The site on this bacterial protein-tyrosine-phosphatase poses a problem of mixed chemistry. A helix rich in arginine, lysine and glutamine lies beside loops that expose tyrosines, leucines and backbone polar groups. A binder has to cover the nonpolar surface while leaving the charged and polar groups either a partner or access to water.

Target sequence: MVGTPDSSNIYKVLFVCLGNICRSPAAEGAFVDLLEKKGFSSLFEVDSCGTSRYHIGELADPRTRQTARKKGIELTHKARQFKRSDFEYYDFILAMDRSNHKDLGALASNEEERKKIHLFRKFQKGQGKDSEVPDPYYGTLKDFEEVHQIVSEASEGFLDYVLSKNGVKNA

Starting binder, a helical miniprotein of 69 residues: DENSPEYQRLARRFARDLVKYQGFESEEEYLELYDEYSMRSLLKYMYDIYQHLGLLSGVEEEIRRFFAQ

This is the structural model for those sequences.
């Protein structure tokens, strides 16, 4: 049984969208909540950021925060921009859509860095490798609820993926 | 500034438009949700939403005036 690795096996996960106020904070919150509920928090270090500087310093969108709060999740993250040192620090860099993925890929200087970038929604059960988390910014509260559902399900699939590769059984 | 009567009128107009066009249940829902956010952030949101809805021409000058402050 290998269910509690030492510090050398801590998985570092970064969620990335454009502005870091809607999708990536929602994904970060959903994944952290899942880790707490499943008892895997000590195995992961989690953050989120944006490809743009437009919202740096802002809390997540209030529609994102309201949607998370209805599920018992408090989002306190303040937006930051992706930085090149994130390629060195994080094991998984999870882009919300293909535009985010393209922007991150343009910043990568080698194939090792590019291999860390994944489209997050591909981990949602039933989704293909090119599936995206839609941008709810111009939508209604229903669109934010849909994003929360998507990132929750993708978080489950991503956790299963990480744990199965290391021989850890899910509950 | 965020306390000016001009800004407050614009913000209430936007809240009404969110109810009319964007599925908010009431003006108070918007005002309470966005209570903690800076005027600059809210002006960005107003601009983006009005542009998306094709309603920007009616309010663009007002919004830009507050950005210039």
């Amino acid at each position: 049984m290998v269910g509690t690795p030492d510090s050398s096996n801590i998985y570092k996960v970064l969620f990335v969208c454009l502005g870091n106020i809607c999708r990536s904070p929602a994904a970060e919150g959903a994944f952290v909540d899942l880790l707490e509920k499943k008892g895997f928090s000590s195995l992961f270090e989690v953050d989120s950021c944006g490809t743009s500087r437009y919202h740096i310093g802002e809390l997540a969108d209030p529609r994102t925060r309201q949607t998370a709060r209805k599920k018992g999740i408090e989002l306190t993250h303040k937006a930051r921009q992706f930085k090149r040192s994130d390629f060195e620090y994080y094991d998984f860099i999870l882009a919300m859509d293909r535009s985010n993925h393209k922007d991150l890929g343009a910043l990568a200087s080698n194939e090792e860095e590019r291999k860390k970038i994944h489209l997050f929604r591909k981990f949602q059960k039933g989704q293909g490798k090119d599936s995206e988390v839609p941008d709810p910014y111009y939508g209604t509260l229903k669109d934010f609820e849909e994003v929360h559902q998507i990132v929750s399900e993708a978080s489950e699939g991503f956790l299963d993926y990480v744990l199965s590769k290391n021989g850890v059984k899910n509950a | 500034d965020e306390n000016s009567p001009e800004y407050q009128r614009l913000a209430r107009r936007f809240a009404r438009d969110l109810v009319k066009y964007q599925g908010f249940e009431s003006e108070e829902e918007y005002l309470e949700l966005y209570d903690e956010y800076s005027m600059r952030s809210l002006l960005k949101y107003m601009y983006d939403i009005y542009q998306h809805l094709g309603l920007l021409s009616g309010v663009e000058e007002e919004i830009r005036r507050f950005f210039a402050q």

All structures here are computed, and each mutation's effect is inferred from a model's assessment of the predicted interface rather than measured. Each variant is compared with its parent, the best design up to that point.

The first variant combines Y37->F, Y45->H and I49->E. In the parent, loop residue Y37 lies against target L59 and P62 and hydrogen bonds to target R65 and the A60 backbone. On binder helix 3, Y45 hydrogen bonds to target R63 and contacts both R63 and Y137, while I49 touches target Y138. Predicted affinity decreases sharply, and the model cannot place the binder reliably. Removing a bonded hydroxyl while making two packing residues more polar could explain this, though the effects cannot be separated.

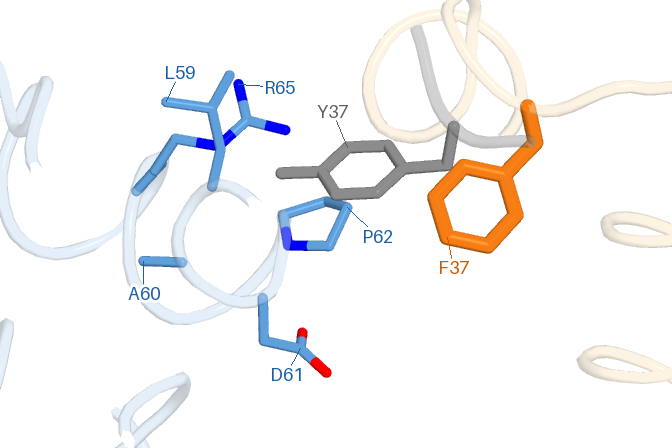
Y37->F beside target L59, A60, P62 and R65, with the old side chain in gray, the new one in orange and target residues in blue. Only one of the repeated predictions is pictured each time, with dashes for its possible hydrogen bonds; a bond that most other predictions lack is treated as absent in the text.

K44->M changes a helix 3 lysine that forms a salt bridge with target E58, rests on target Y54 and hydrogen bonds to its backbone. The mutation is predicted to be deleterious, leaving the binding mode uncertain. Methionine keeps a long, flexible chain but lacks the ammonium group, so the polar interactions probably matter in this parent.

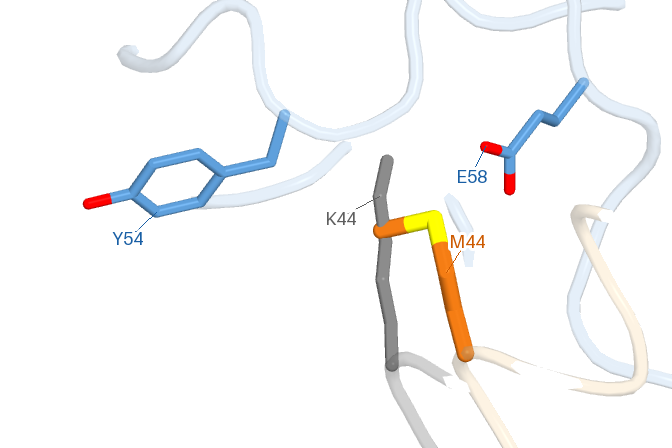
K44->M with target Y54 and E58.

On binder helix 2, L33->F replaces a leucine that leans on target Q66. By the model, this variant is less likely to bind. No dependable complex emerges, but a rigid ring may fit poorly against the target helix.

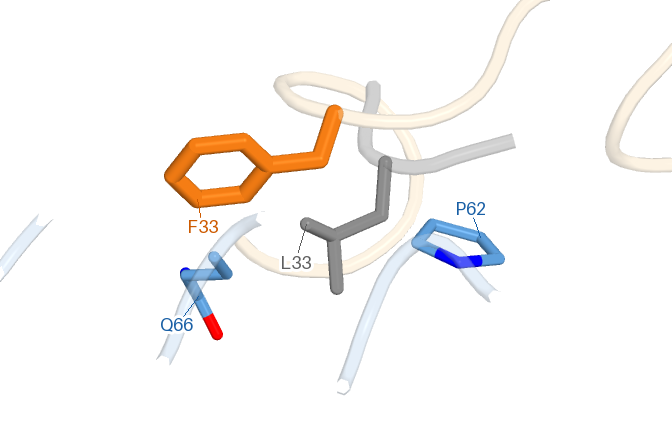
L33->F near target P62 and Q66, with the variant laid onto the parent's pose.

Y34->L and Y37->E alter two binder tyrosines that both contact target P62. Y34, on helix 2, also hydrogen bonds to target R63, and Y37 to target A60 and R65. Predicted affinity falls steeply, and the binder has no well-defined position. Aromatic faces pack well against proline rings, so losing both tyrosines plausibly costs more than glutamate could recover from nearby positive charges.

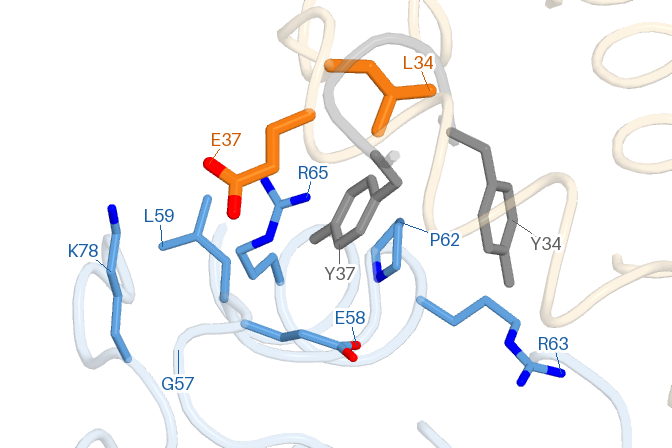
Y37->E and Y34->L among target L59, P62, R63 and R65.

The same pair, Y34->L and Y37->E, now comes with Q51->K, at a helix 3 position that has no lasting contact with the target. The combination is predicted to be strongly deleterious. Placement is again unreliable, and the added lysine evidently does not make up for the changes around target P62.

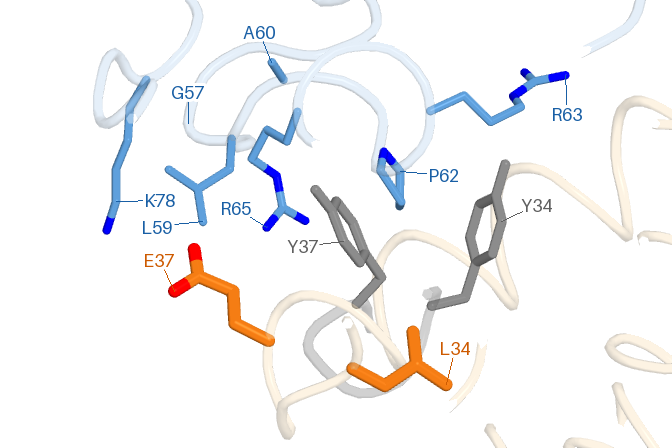
Y37->E and Y34->L with target L59, A60, P62, R63 and R65.

Another variant carries Q22->N, Y37->K and K44->Y. Q22, on binder helix 1, grazes target Y138, G139 and T140; Y37 sits by target L59, P62 and R65; and K44 pairs with target E58. The model finds this variant much less likely to bind and settles on no convincing arrangement. Lysine at position 37 would bring positive charge toward target R65, and tyrosine at 44 cannot keep the salt bridge, so either may contribute.

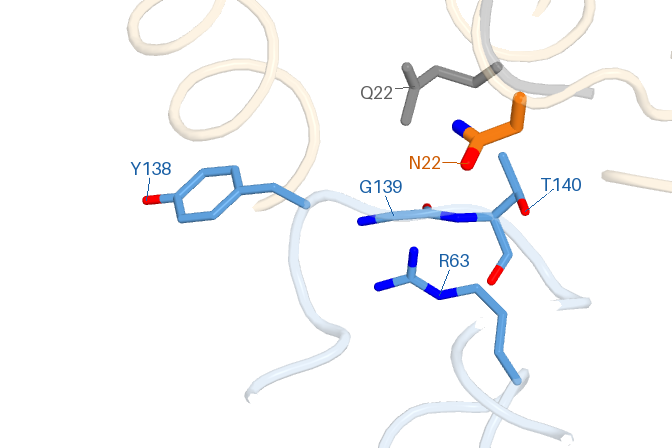
Q22->N near target R63, Y138, G139 and T140, with the variant superimposed on the parent's pose.

Y45->F removes just the hydroxyl from the binder tyrosine that hydrogen bonds to target R63 and packs against R63 and Y137. Predicted affinity increases, and this variant becomes the parent. F45 lies against target P62 and R63, and binder Q22 now supplies a hydrogen bond to R63. Binder E29 also gains a salt bridge with target K70, and binder L33 reaches target R69. Position 45 seems to suit a nonpolar ring, with the arginine's polar needs met from elsewhere.

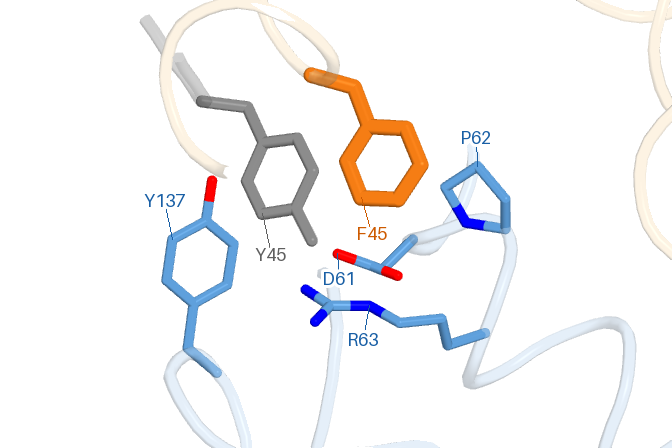
Y45->F with target D61, P62, R63 and Y137.

F24->L, E36->V and K44->I are made together on this parent. Loop residue F24 contacts target R63 and L141, E36 on helix 2 forms salt bridges with target R65 and R69, and K44 meets target Y54 and E58. The result is a large decrease in predicted affinity, without a trustworthy structure. Giving up complementary charges at two positions is a likely cause, although the leucine may also play a part.

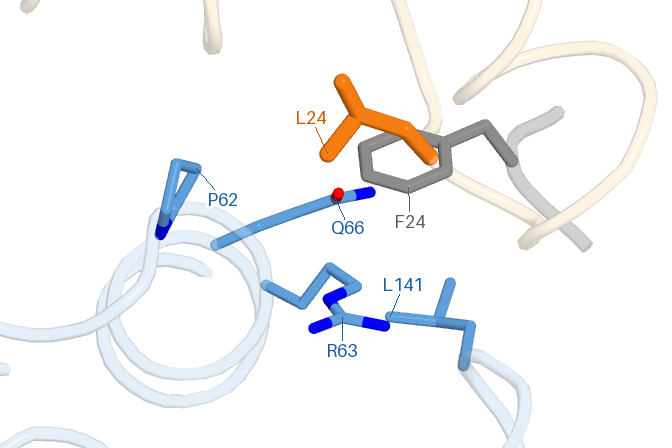
F24->L beside target P62, R63, Q66 and L141.

Y30->M on helix 2 and F67->L on helix 4 change binder residues that have no consistent contact with the target. The pair is predicted to be beneficial, and both are carried forward. M30 packs against target R63 and Q66, while L67 stays out of the interface. Binder Q22 now touches target T140, binder F45 touches target Y137, and the binder E25 backbone hydrogen bonds to target Q66. Flexible methionine may fit well along the carbon stems of these polar side chains, but an indirect contribution from L67 remains possible.

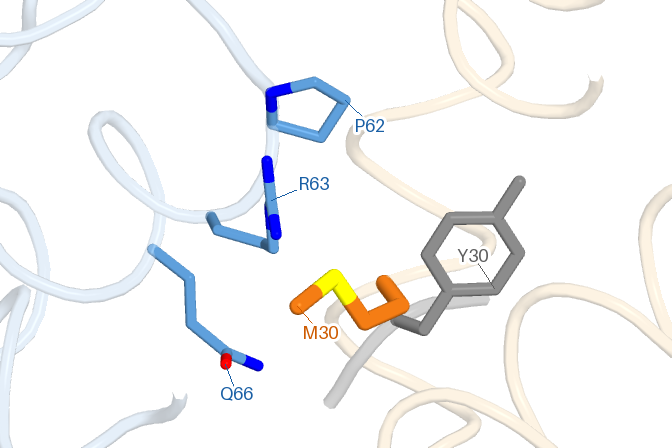
Y30->M with target P62, R63 and Q66.

Next, Q22->Y is paired with Y37->M. By now Q22 hydrogen bonds to target R63 and the G139 backbone, and its own backbone bonds to that of target L141. Y37 retains its bonds to target A60 and R65. Binding is far less likely, by the model, and the geometry is unresolved. Tyrosine probably cannot reproduce the glutamine amide's bonding, and methionine has neither the ring nor the hydroxyl of Y37.

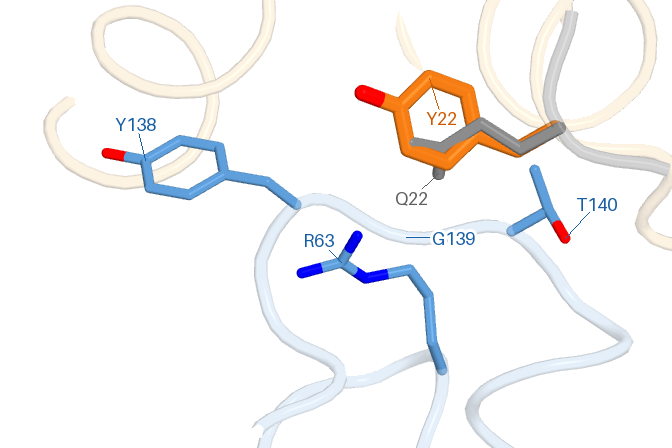
Q22->Y beside target R63, Y138, G139 and T140.

Q22->R changes the same glutamine, together with D48->T on helix 3, where the aspartate contacts and hydrogen bonds to target Y137. Predicted affinity drops greatly, and no reliable contacts can be read. Arginine would put like charge beside target R63, and threonine may be a poorer partner for the tyrosine than a carboxylate is.

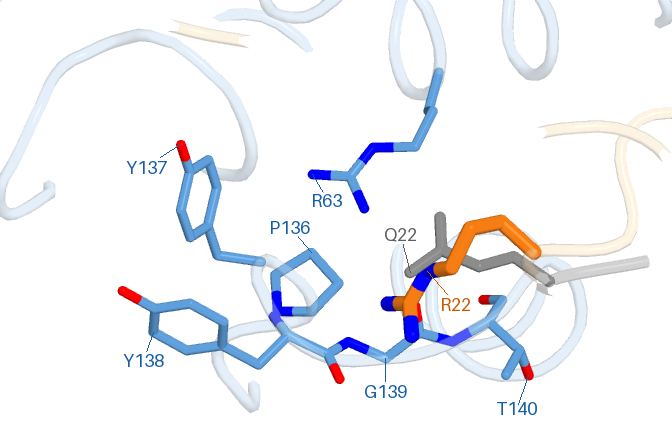
Q22->R near target R63 and the loop from P136 to T140, with the variant laid onto the parent's pose.

E29->Y replaces a helix 2 glutamate that, in this parent, only brushes target Q66 and K70. It is predicted to be deleterious. Y29 packs against target Q66 and R69, but the backbone hydrogen bond from binder E25 to Q66 disappears. The added packing apparently does not repay the loss of that bond or of a negative charge near a basic surface.

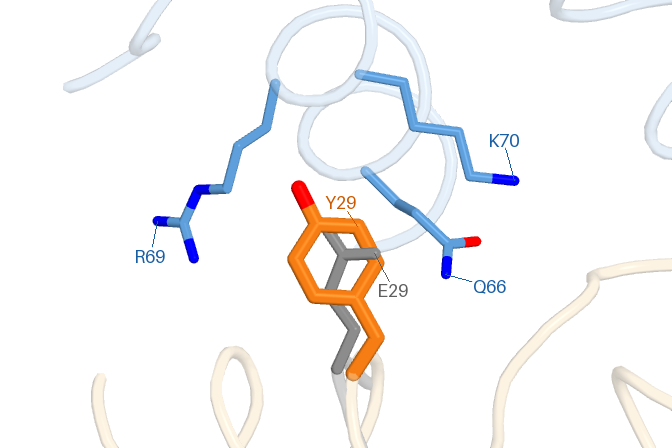
E29->Y with target Q66, R69 and K70.

F24->M comes with R40->E and F66->L. F24 now contacts target R63, T140, L141 and F144, whereas R40 on helix 3 and F66 on helix 4 have no regular partners on the target. The variant is more likely to bind, by the model, and becomes the parent. M24 keeps only target R63 and L141, and E40 and L66 remain out of contact. Binder E29 gains a salt bridge with target R69, and binder E25 reaches target L141 while approaching the like charge of E145. Meanwhile, binder Q22 and K44 stop packing against target T140 and Y54, respectively, and E25 loses its bond to target Q66. These mixed changes do not clearly explain the gain; methionine's flexibility or a more negative binder might help.

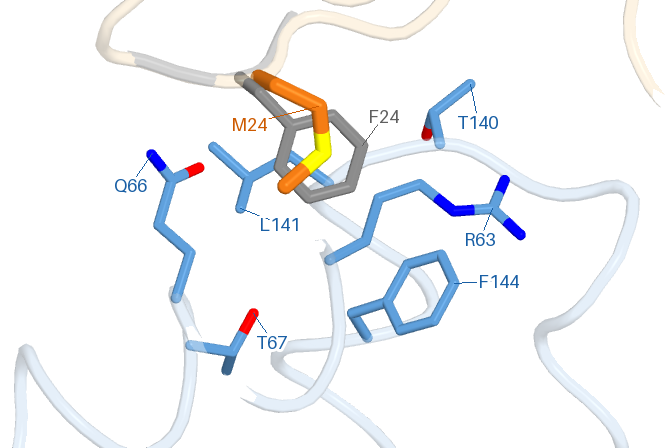
F24->M among target R63, Q66, T140, L141 and F144.

L33->I moves the branch point of a binder side chain that contacts target P62, R65, Q66 and R69. Predicted affinity decreases. I33 no longer reaches R65, and binder M30 and F45 both lose their packing against target R63, although binder I49 gains it and other contacts appear. A small change of shape seems to disturb the fit well beyond its own position in this parent.

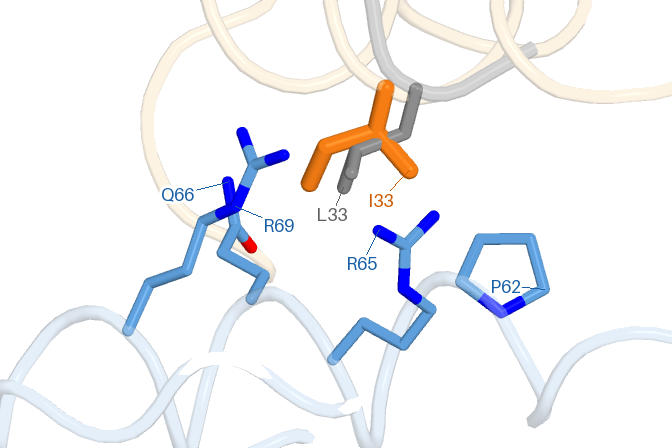
L33->I with target P62, R65, Q66 and R69.

Q22->L and H52->R both alter binder residues that bond to the target's loop backbone. Q22 engages target G139 as well as R63, and H52 on helix 3 bonds to and rests on target Y138. Together they are predicted to be deleterious. L22 touches target T140 and keeps the backbone bond to L141, and R52 still lies against Y138, but the side-chain hydrogen bonds are gone. Packing alone appears to be an inadequate substitute along this loop.

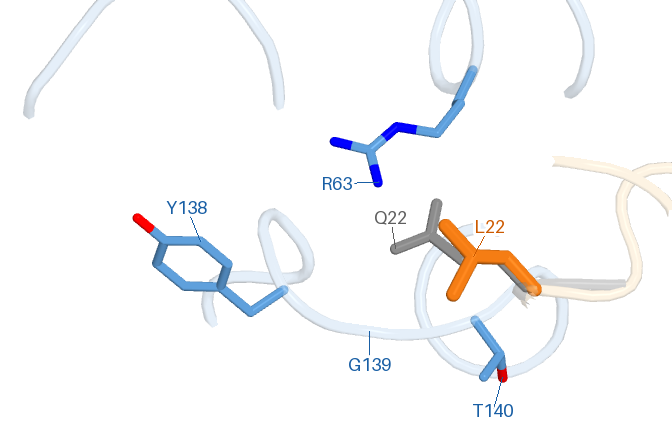
Q22->L beside target R63, Y138, G139 and T140.

M24->Q, E29->Y and M30->V change a cluster on the binder. M24 contacts target R63 and L141, E29 bonds to target Q66 and R69, and M30 covers target P62, R63 and Q66. Predicted affinity decreases markedly. Q24 touches target T140 instead, Y29 bonds to target Q66 and reaches L141 but forms no salt bridge, and V30 falls out of contact. Binder L18 also loses target R63, and binder E25 loses target K70 and L141. Stripping nonpolar cover from R63 while losing charge pairs is a plausible explanation.

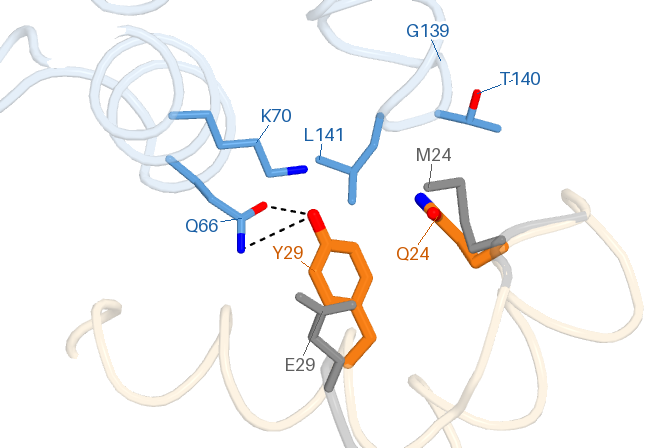
E29->Y and M24->Q near target Q66, K70, T140 and L141, with the parent laid onto the variant's pose.

A11->V and S26->G are combined with L33->I. A11 on helix 1 makes no persistent target contact, loop residue S26 skims target Q66, and L33 lies against target P62, R65, Q66 and R69. Predicted affinity increases, and all three are kept. V11 stays out of contact, G26 still skims Q66, and I33 again misses R65. Binder E25 recovers its backbone bond to target Q66 and is no longer close to target E145, though binder E29 loses target R69 and binder M30 loses target P62. Since L33->I alone is predicted to be deleterious in the same parent, one or both companions must make the difference, perhaps through glycine letting the loop relax.

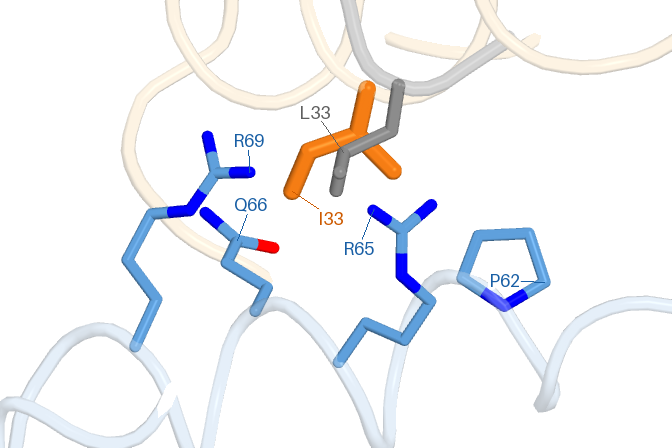
L33->I beside target P62, R65, Q66 and R69.

E29->H, Y34->F and Y37->L are made together on the new parent. On binder helix 2, E29 rests on and hydrogen bonds to target Q66, and Y34 contacts target P62. Loop residue Y37 still lies against target L59 and P62 and bonds to target R65 and the A60 backbone. The combination is predicted to be highly deleterious, so the parent stands. The model offers no dependable placement, but leucine can supply neither the ring nor the side-chain hydrogen bonds of Y37, which is a plausible cause. The other two mutations may add to the loss.

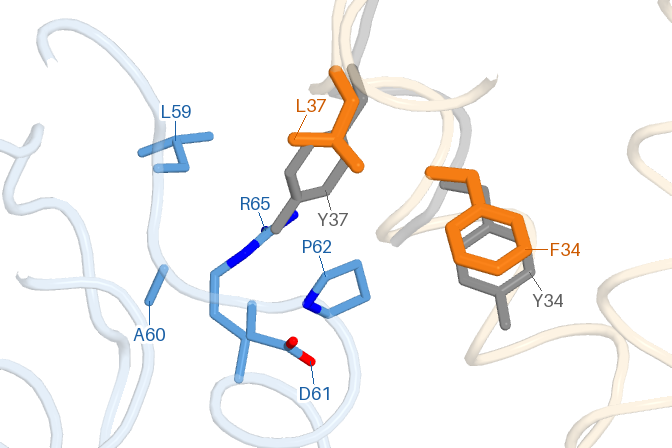
Y37->L and Y34->F with target L59, A60, D61, P62 and R65.

The best design overall is the variant that adds A11->V, S26->G and L33->I, with a confidently modelled interface and a much higher predicted affinity than the start. In all, it carries A11->V, F24->M, S26->G, Y30->M, L33->I, R40->E, Y45->F, F66->L and F67->L.

Final sequence: DENSPEYQRLVRRFARDLVKYQGMEGEEEMLEIYDEYSMESLLKFMYDIYQHLGLLSGVEEEIRRLLAQ

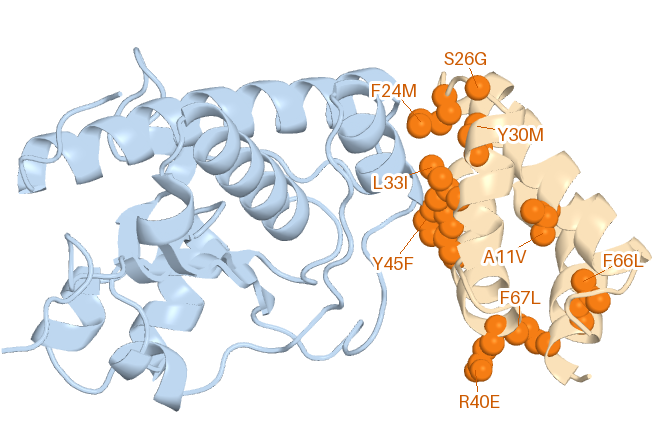
The final complex, with the target in pale blue, the binder in pale orange and side chains that differ from the start as orange spheres.

The predictions favor a nonpolar center around target P62 and R63, built from aromatic binder residues Y34, Y37 and F45 and aliphatic L18, M24 and I33. Phenylalanine over tyrosine at 45 is the one gain isolated by a single mutation. Methionines at 24 and 30 belong to favored combinations, and the choice of leucine or isoleucine at 33 needs testing in context. Y37 offers both packing and hydrogen bonds, and every variant lacking it fares far worse in the model, although none changes it alone.

Around that center, the predictions favor hydrogen-bonding side chains at binder Q22, D48 and H52 for the target loop from Y137 to L141, and acidic binder residues E25, E29 and E36 facing target R65, Q66, R69 and K70. Binder K44 also seems worth keeping, though it is not among the final contacts. The predictions disfavor aromatic rings at 29 or 33, and combinations that put positive charge at 22 or 37, make the center more polar, or trade the surrounding hydrogen bonds and salt bridges for packing alone.